# A nanobody against a Comamonadaceae response regulator

The target was a response regulator from Comamonadaceae, or possibly one domain of it: SGERPYRILVVEDSFLVVTLLEEIFEGLGWLFVGPATRVVDALDLARTGDFDAALLDVNLNGEMSWEVARVLAERGVPFVFSTGYNMKTVLPADLSGTAVISKPFRISDVADKIRETIAIRRAGK

The starting nanobody, numbered sequentially along its chain, was: EVQLVESGGGLVQPGGSLRLSCTTSTSIFRIFVMGWYRQAPGKQRELVASILNSGRTRYADSMKGRFTISRDNARNTVFLEMNNLTTEDTAVYYCNALRLGEGGEVSFYWGQGTQVTVSS

This is the structural model for those sequences.
């Protein structure tokens, strides 16, 4: 309760999923950054934005979010991938250790995974 | 399984109006948010409007003032009222829903789409 609210970048092209995440973050006291619905916009935010972690949809309207993830990794910003229904996700080798949330997901799993990813990054400074 | 059925599309003259309907096969109270997207030929699908189960609405900036989303809970139906239509509004309009299941499981559904054509 003494921490400032987390700022979470959301890279997601489904507006209904964005709306759900906004409600989840509101209930948690977290700040919603974005959404970025295209890779080009997500890259702009990933390069310079102020946030504690990111939630990245793997497939943004046919474009993969790999470059966004690599920019965040270079900046030391923790992130979690989100994948679509019935999709096999083969992560590039350099991203193979990244946490992944598969759709369909549980609301509690999203928040818990983000918290875990932030905690791991902070412990490994 | 949730099915979404759109209706109300068709041909209309510039300046005209249309009302689109989307009916769900399940109780609308189990659906957290419903929305309308559209896709014109050669363009990416874009949000038009959405409405939460609470009744709170959101509109894409380009639709502000011309389109109204609403819901009729008794009929399990969401409406999109489109006014002052122009040829730029020609597209397939898709209904979309996000359902919260037991245990907070999130499920996502699309309708088949309904064609809106604005032409003289």

All structures and binding changes were computed from models of the variants, not measured.

## The CDR1 and CDR3 loops

The first mutant paired Phe32Asn in the binder's CDR1 with Gly103Ile in CDR3, and its predicted binding was reduced. Neither it nor the starting design docked convincingly, so contacts could not explain the decline.

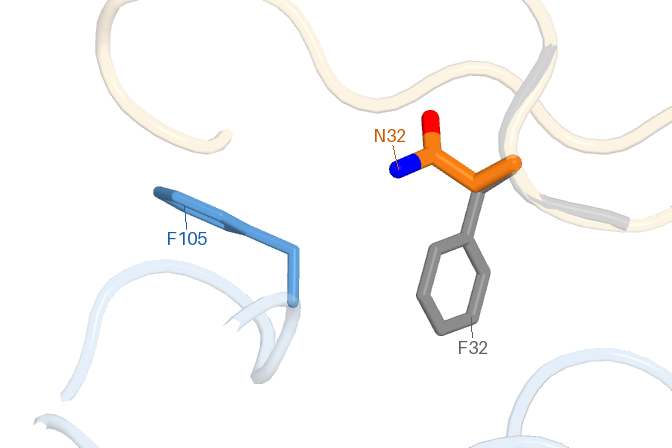
Phe32Asn near target Phe105, with the old binder superimposed on the new pose, the old side chain gray, the new one orange and target residues blue. Only one of the repeated predictions is pictured each time, with dashes for its possible hydrogen bonds; the text counts only contacts that most of the models share.

Gly35Arg in CDR1, with Asn96Tyr and Ser107Leu in CDR3, was disfavored by the calculation. Each edit added bulk, but the complex remained too uncertain to interpret, and the starting design was kept.

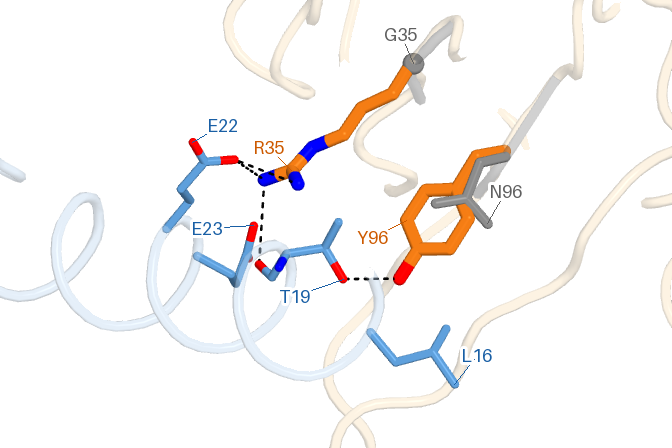
Gly35Arg and Asn96Tyr near target Leu16, Thr19, Glu22 and Glu23, with the old binder superimposed on the new pose.

For the CDR3 edits Leu98Ile, Gly103Arg and Val106Met, the predicted effect was negative. Again no reliable binding mode emerged, and the edits were dropped.

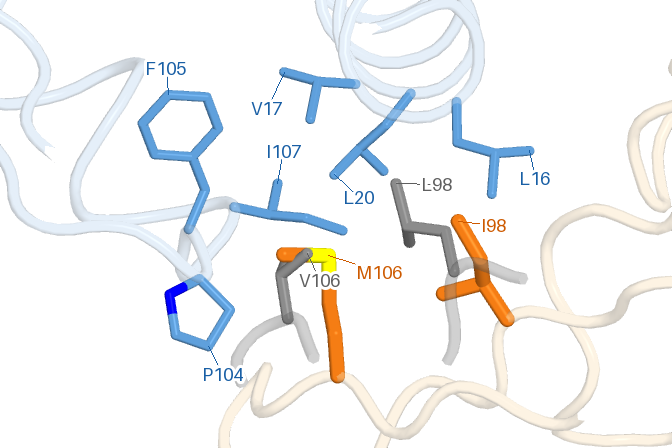
Val106Met and Leu98Ile near target Leu16, Val17, Leu20, Pro104, Phe105 and Ile107.

Asn96Asp and Leu100Ile, also in CDR3, were predicted to boost binding greatly. A well-defined complex appeared, with Asp96 against target Leu16 and Ile100 against target Ile107. The latter was a natural hydrophobic pairing, whereas contact with a leucine did not explain any benefit from an acid. The edits' contributions could not be separated, and both entered the best design so far.

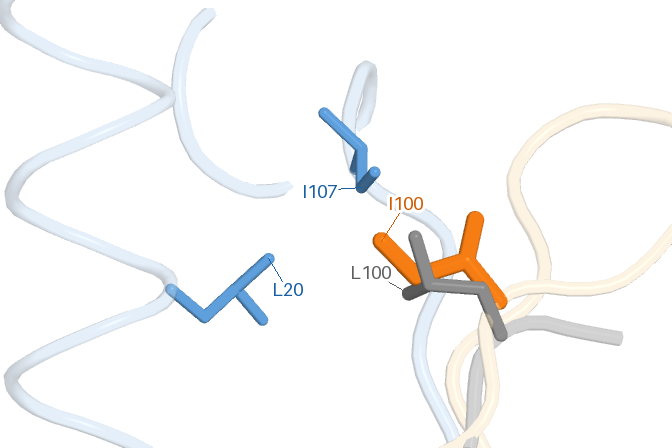
Leu100Ile beside target Leu20 and Ile107.

## CDR2 and the target's helical face

With Ser50Leu and Arg58Tyr in CDR2, predicted binding was essentially unchanged. Ser50 had only grazed target Phe15, Leu16 and Thr19, while leucine settled against Phe15. However, Tyr58 gave up the arginine's packing on that ring and its salt bridge to target Glu22. Hydrogen bonds from framework Gln44 and Arg45 to target Asn61 also disappeared. Gains and losses may have cancelled, and neither edit was retained.

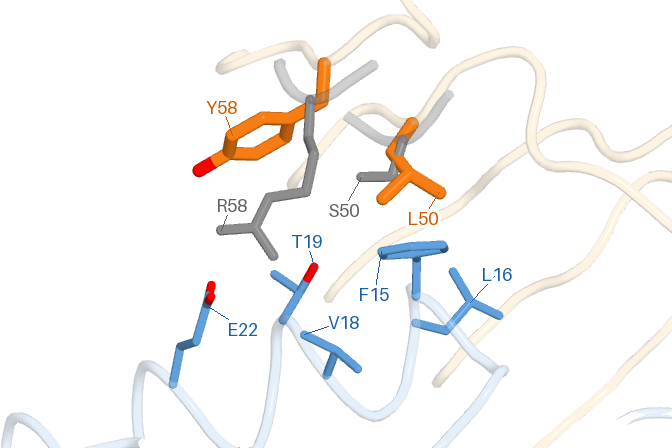
Ser50Leu and Arg58Tyr near target Phe15, Leu16, Val18, Thr19 and Glu22.

## The loops on either side of the interface

Tyr59His in CDR2 and Glu105Trp in CDR3 improved predicted binding. Glu105 had merely brushed target Phe105 and Arg106, whereas tryptophan lay against both and against Pro104. A broad indole ring suits proline, aromatic and arginine surfaces, which plausibly explained the gain, although the edit was not tested alone. His59 lost the tyrosine's faint contact with target Phe15, and the backbone of binder Arg45 lost its hydrogen bond to target Asn61. This mutant became the best design so far.

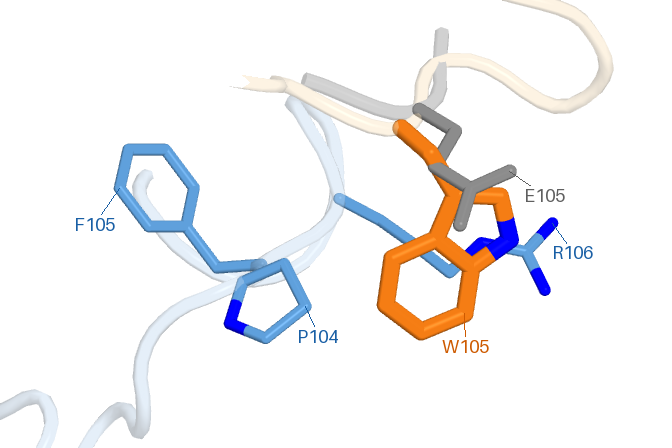
Glu105Trp beside target Pro104, Phe105 and Arg106.

Phe32Tyr and Val33Tyr in CDR1 were predicted to diminish binding. Phe32 had rested on target Leu20 and Glu23, but Tyr32 only skimmed Glu23. Tyr33 kept the valine's contact with target Leu16 and reached Thr19, while binder Phe108 gained target Tyr85. The larger residue at 33 may have displaced its neighbor, and the pair was discarded.

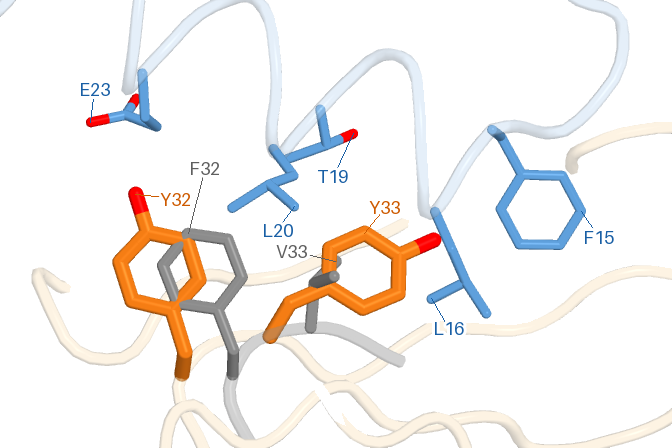
Val33Tyr and Phe32Tyr near target Phe15, Leu16, Thr19, Leu20 and Glu23.

The CDR3 combination Asp96Asn and Trp105Asp sharply reduced predicted binding. Asp96 had adjoined target Leu16 and Trp105 had covered the target's Pro104–Arg106 loop, but the mutant could not be placed reliably. Undoing the earlier edit at 96 or replacing a large ring with a small acid could each have been responsible. Neither was kept.

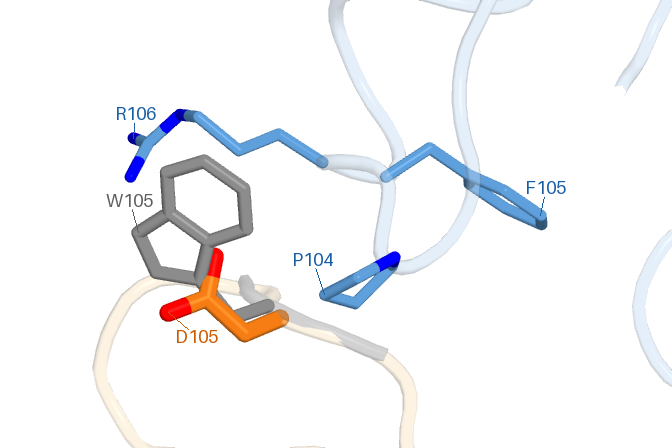
Trp105Asp beside target Pro104, Phe105 and Arg106.

Trp105Thr with Phe108Leu, both in CDR3, left predicted binding about the same. Threonine only brushed the loop that tryptophan had covered. Leu108 kept the phenylalanine's contact with target Val17 and traded Lys103 and Phe105 for Tyr85, to which its backbone also hydrogen-bonded. Binder Leu98 gained target Val17 as well. These contacts may have offset the missing indole, but the best design so far stayed in place.

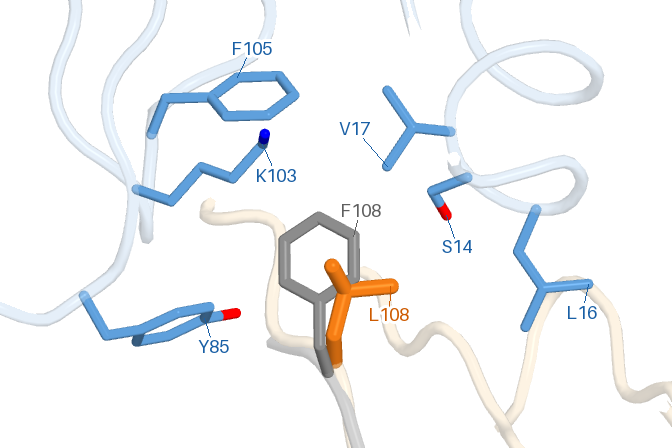
Phe108Leu among target Ser14, Leu16, Val17, Tyr85, Lys103 and Phe105.

Gly104Tyr and Val106Met in CDR3 had a strongly negative predicted effect. Gly104 and Val106 had formed backbone-to-backbone hydrogen bonds with target Ile107 and Phe105, respectively, and the valine had nestled among target Leu20, Phe105 and Ile107. The mutant had no dependable pose and was set aside. Such close backbone pairing may have required glycine's flexibility, valine's compact shape, or both.

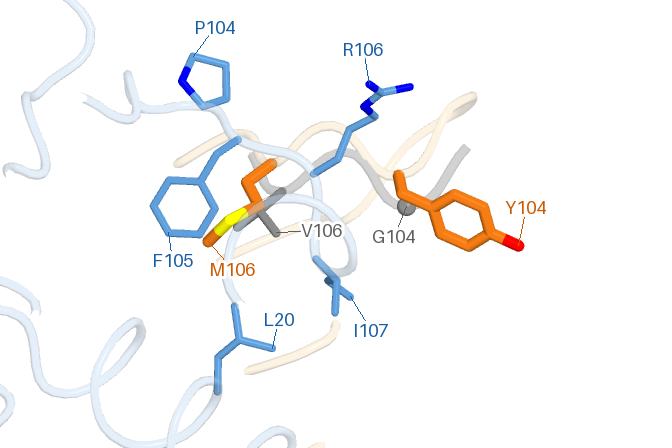
Val106Met and Gly104Tyr near target Leu20, Pro104, Phe105, Arg106 and Ile107.

Phe32Tyr in CDR1, with Ser107Tyr and Phe108Glu in CDR3, was favored by the calculation. With Val33 beside it, Tyr32 preserved the packing on target Leu20 and Glu23 and added a hydrogen bond to Glu23, consistent with Tyr33 having hindered it earlier. Tyr107 reached target Pro104, where serine had made no lasting contact.

Glu108 exchanged the phenylalanine's contacts with target Val17, Lys103 and Phe105 for a hydrogen bond to Ser14, plus packing and a backbone hydrogen bond with Tyr85. Binder Leu98 picked up target Val17. No single edit could be credited, and all three were carried into the best design so far.

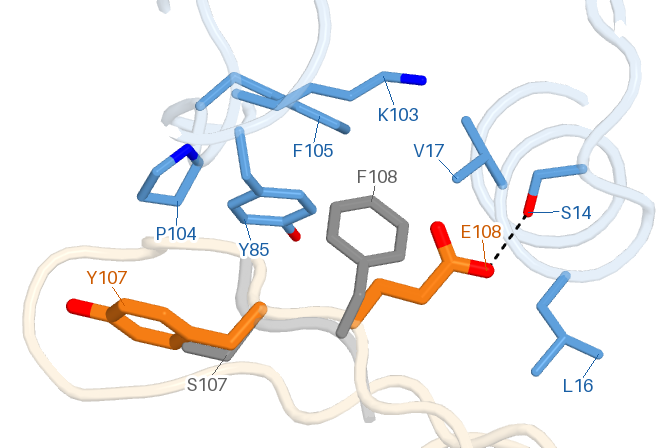
Phe108Glu and Ser107Tyr near target Ser14, Leu16, Val17, Tyr85, Lys103, Pro104 and Phe105.

## The hydrophobic center and its rim

Ser50Arg in CDR2 and Trp105Glu in CDR3 were predicted to diminish binding severely. Ser50 had sat against target Phe15 and Trp105 against the target's Pro104–Arg106 loop, and the mutant had no credible docking. Glu105 had been compatible with a defined complex before, so suspicion fell partly on a long, charged arginine crowding Phe15. Both edits were rejected.

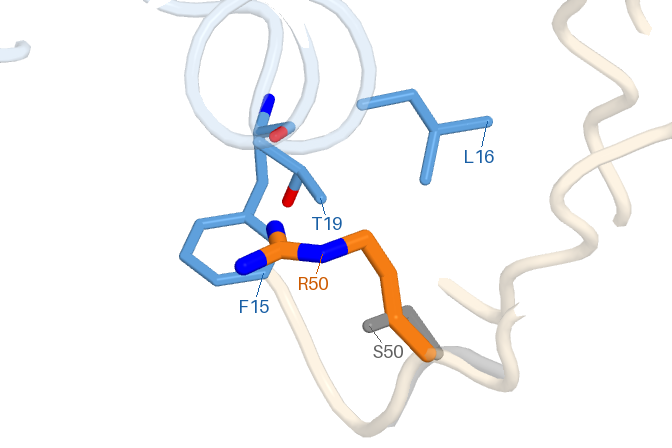
Ser50Arg near target Phe15, Leu16 and Thr19, with the mutant superimposed on the earlier design's pose.

Predicted binding fell steeply with Leu52Pro in CDR2 and Asp96Glu in CDR3. Pro52 packed against target Thr19 and Glu23, where leucine had only grazed Thr19, and Glu96 still met target Leu16. Binder Ser54 and the Gly103 backbone gained hydrogen bonds to target Glu23 and Arg106, respectively. Yet framework Tyr37 lost its packing on target Phe15, and Glu108 lost its bond to target Ser14. A longer acid or a stiffer CDR2 may have shifted the fit, and the mutant was not pursued.

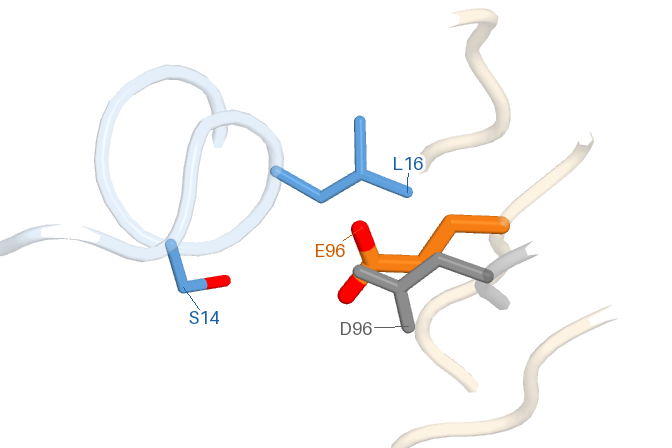
Asp96Glu beside target Ser14 and Leu16.

The calculation strongly disfavored Ile100Ala and Tyr107Ile in CDR3. Alanine no longer reached target Ile107, and the binder's new Ile107 left target Pro104 and only skimmed Tyr85. Binder Tyr32 moved from target Glu23 to Ile107, and Glu108 lost its bond to target Ser14. New contacts from binder Val33 and Ser50 to target Thr19 evidently did not compensate, so the earlier residues stayed.

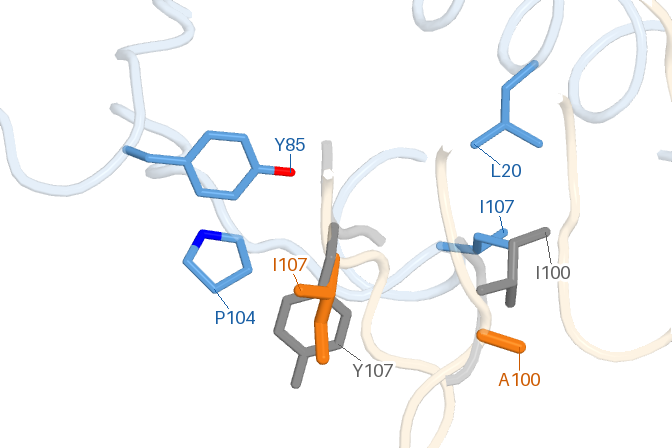
Tyr107Ile and Ile100Ala near target Leu20, Tyr85, Pro104 and Ile107.

Leu98Asn with Glu108Gln, both in CDR3, greatly reduced predicted binding. Leu98 had lain against target Leu16, Val17 and Leu20, and Glu108 had engaged target Ser14 and Tyr85, but the mutant's placement was unreliable. Since uncharged residues had been tolerated at 108, a polar amide on that hydrophobic patch was the likelier cause. Neither edit was adopted.

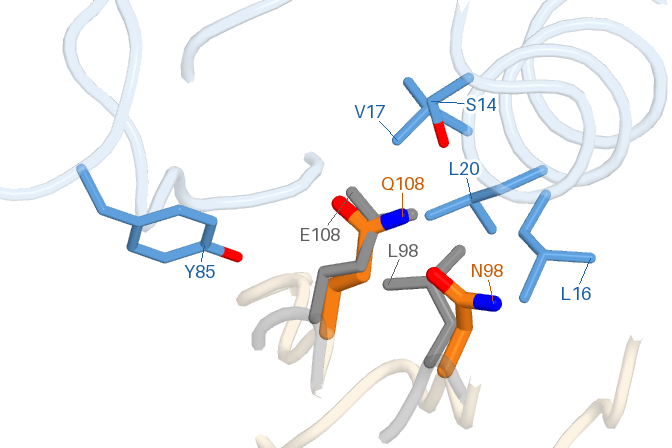
Leu98Asn and Glu108Gln near target Ser14, Leu16, Val17, Leu20 and Tyr85, with the mutant superimposed on the earlier design's pose.

## The whole interface

The best design overall carried Phe32Tyr, Tyr59His, Asn96Asp, Leu100Ile, Glu105Trp, Ser107Tyr and Phe108Glu. It had a confidently modelled interface and far better predicted binding than the start.

Its sequence was: EVQLVESGGGLVQPGGSLRLSCTTSTSIFRIYVMGWYRQAPGKQRELVASILNSGRTRHADSMKGRFTISRDNARNTVFLEMNNLTTEDTAVYYCDALRIGEGGWVYEYWGQGTQVTVSS

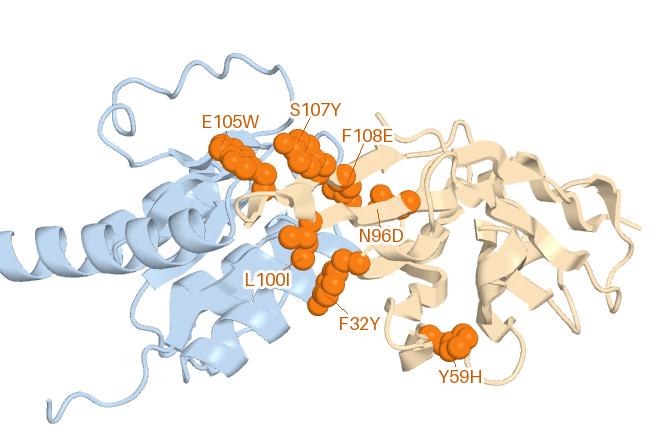
The final complex, with the target pale blue, the binder pale orange and side chains that differ from the start shown as orange spheres.

The predictions favored hydrophobic coverage of the target's helical face, with binder Leu98 on Leu16, Val17 and Leu20, binder Ile100 on Ile107, and compact Val33 and Asp96 beside Leu16. Binder Tyr37, Leu47, Ser50 and Arg58 surrounded target Phe15. Along the target's Pro104–Ile107 stretch, the preferred arrangement was backbone pairing through binder Gly104 and Val106, with aromatic rings at binder positions 105 and 107.

At the rim, the favored design matched polar groups: binder Tyr32 with target Glu23, Arg58 with Glu22, Arg45 with Asp13, Gln44 with Asn61, and Glu108 with Ser14. Because edits always came in groups, the warnings remained tentative. The predictions argued against added bulk at binder positions 33, 104 and 106, arginine at 50, proline at 52, replacing Asp96, a polar residue at 98, shortening Ile100 and an acid at 105.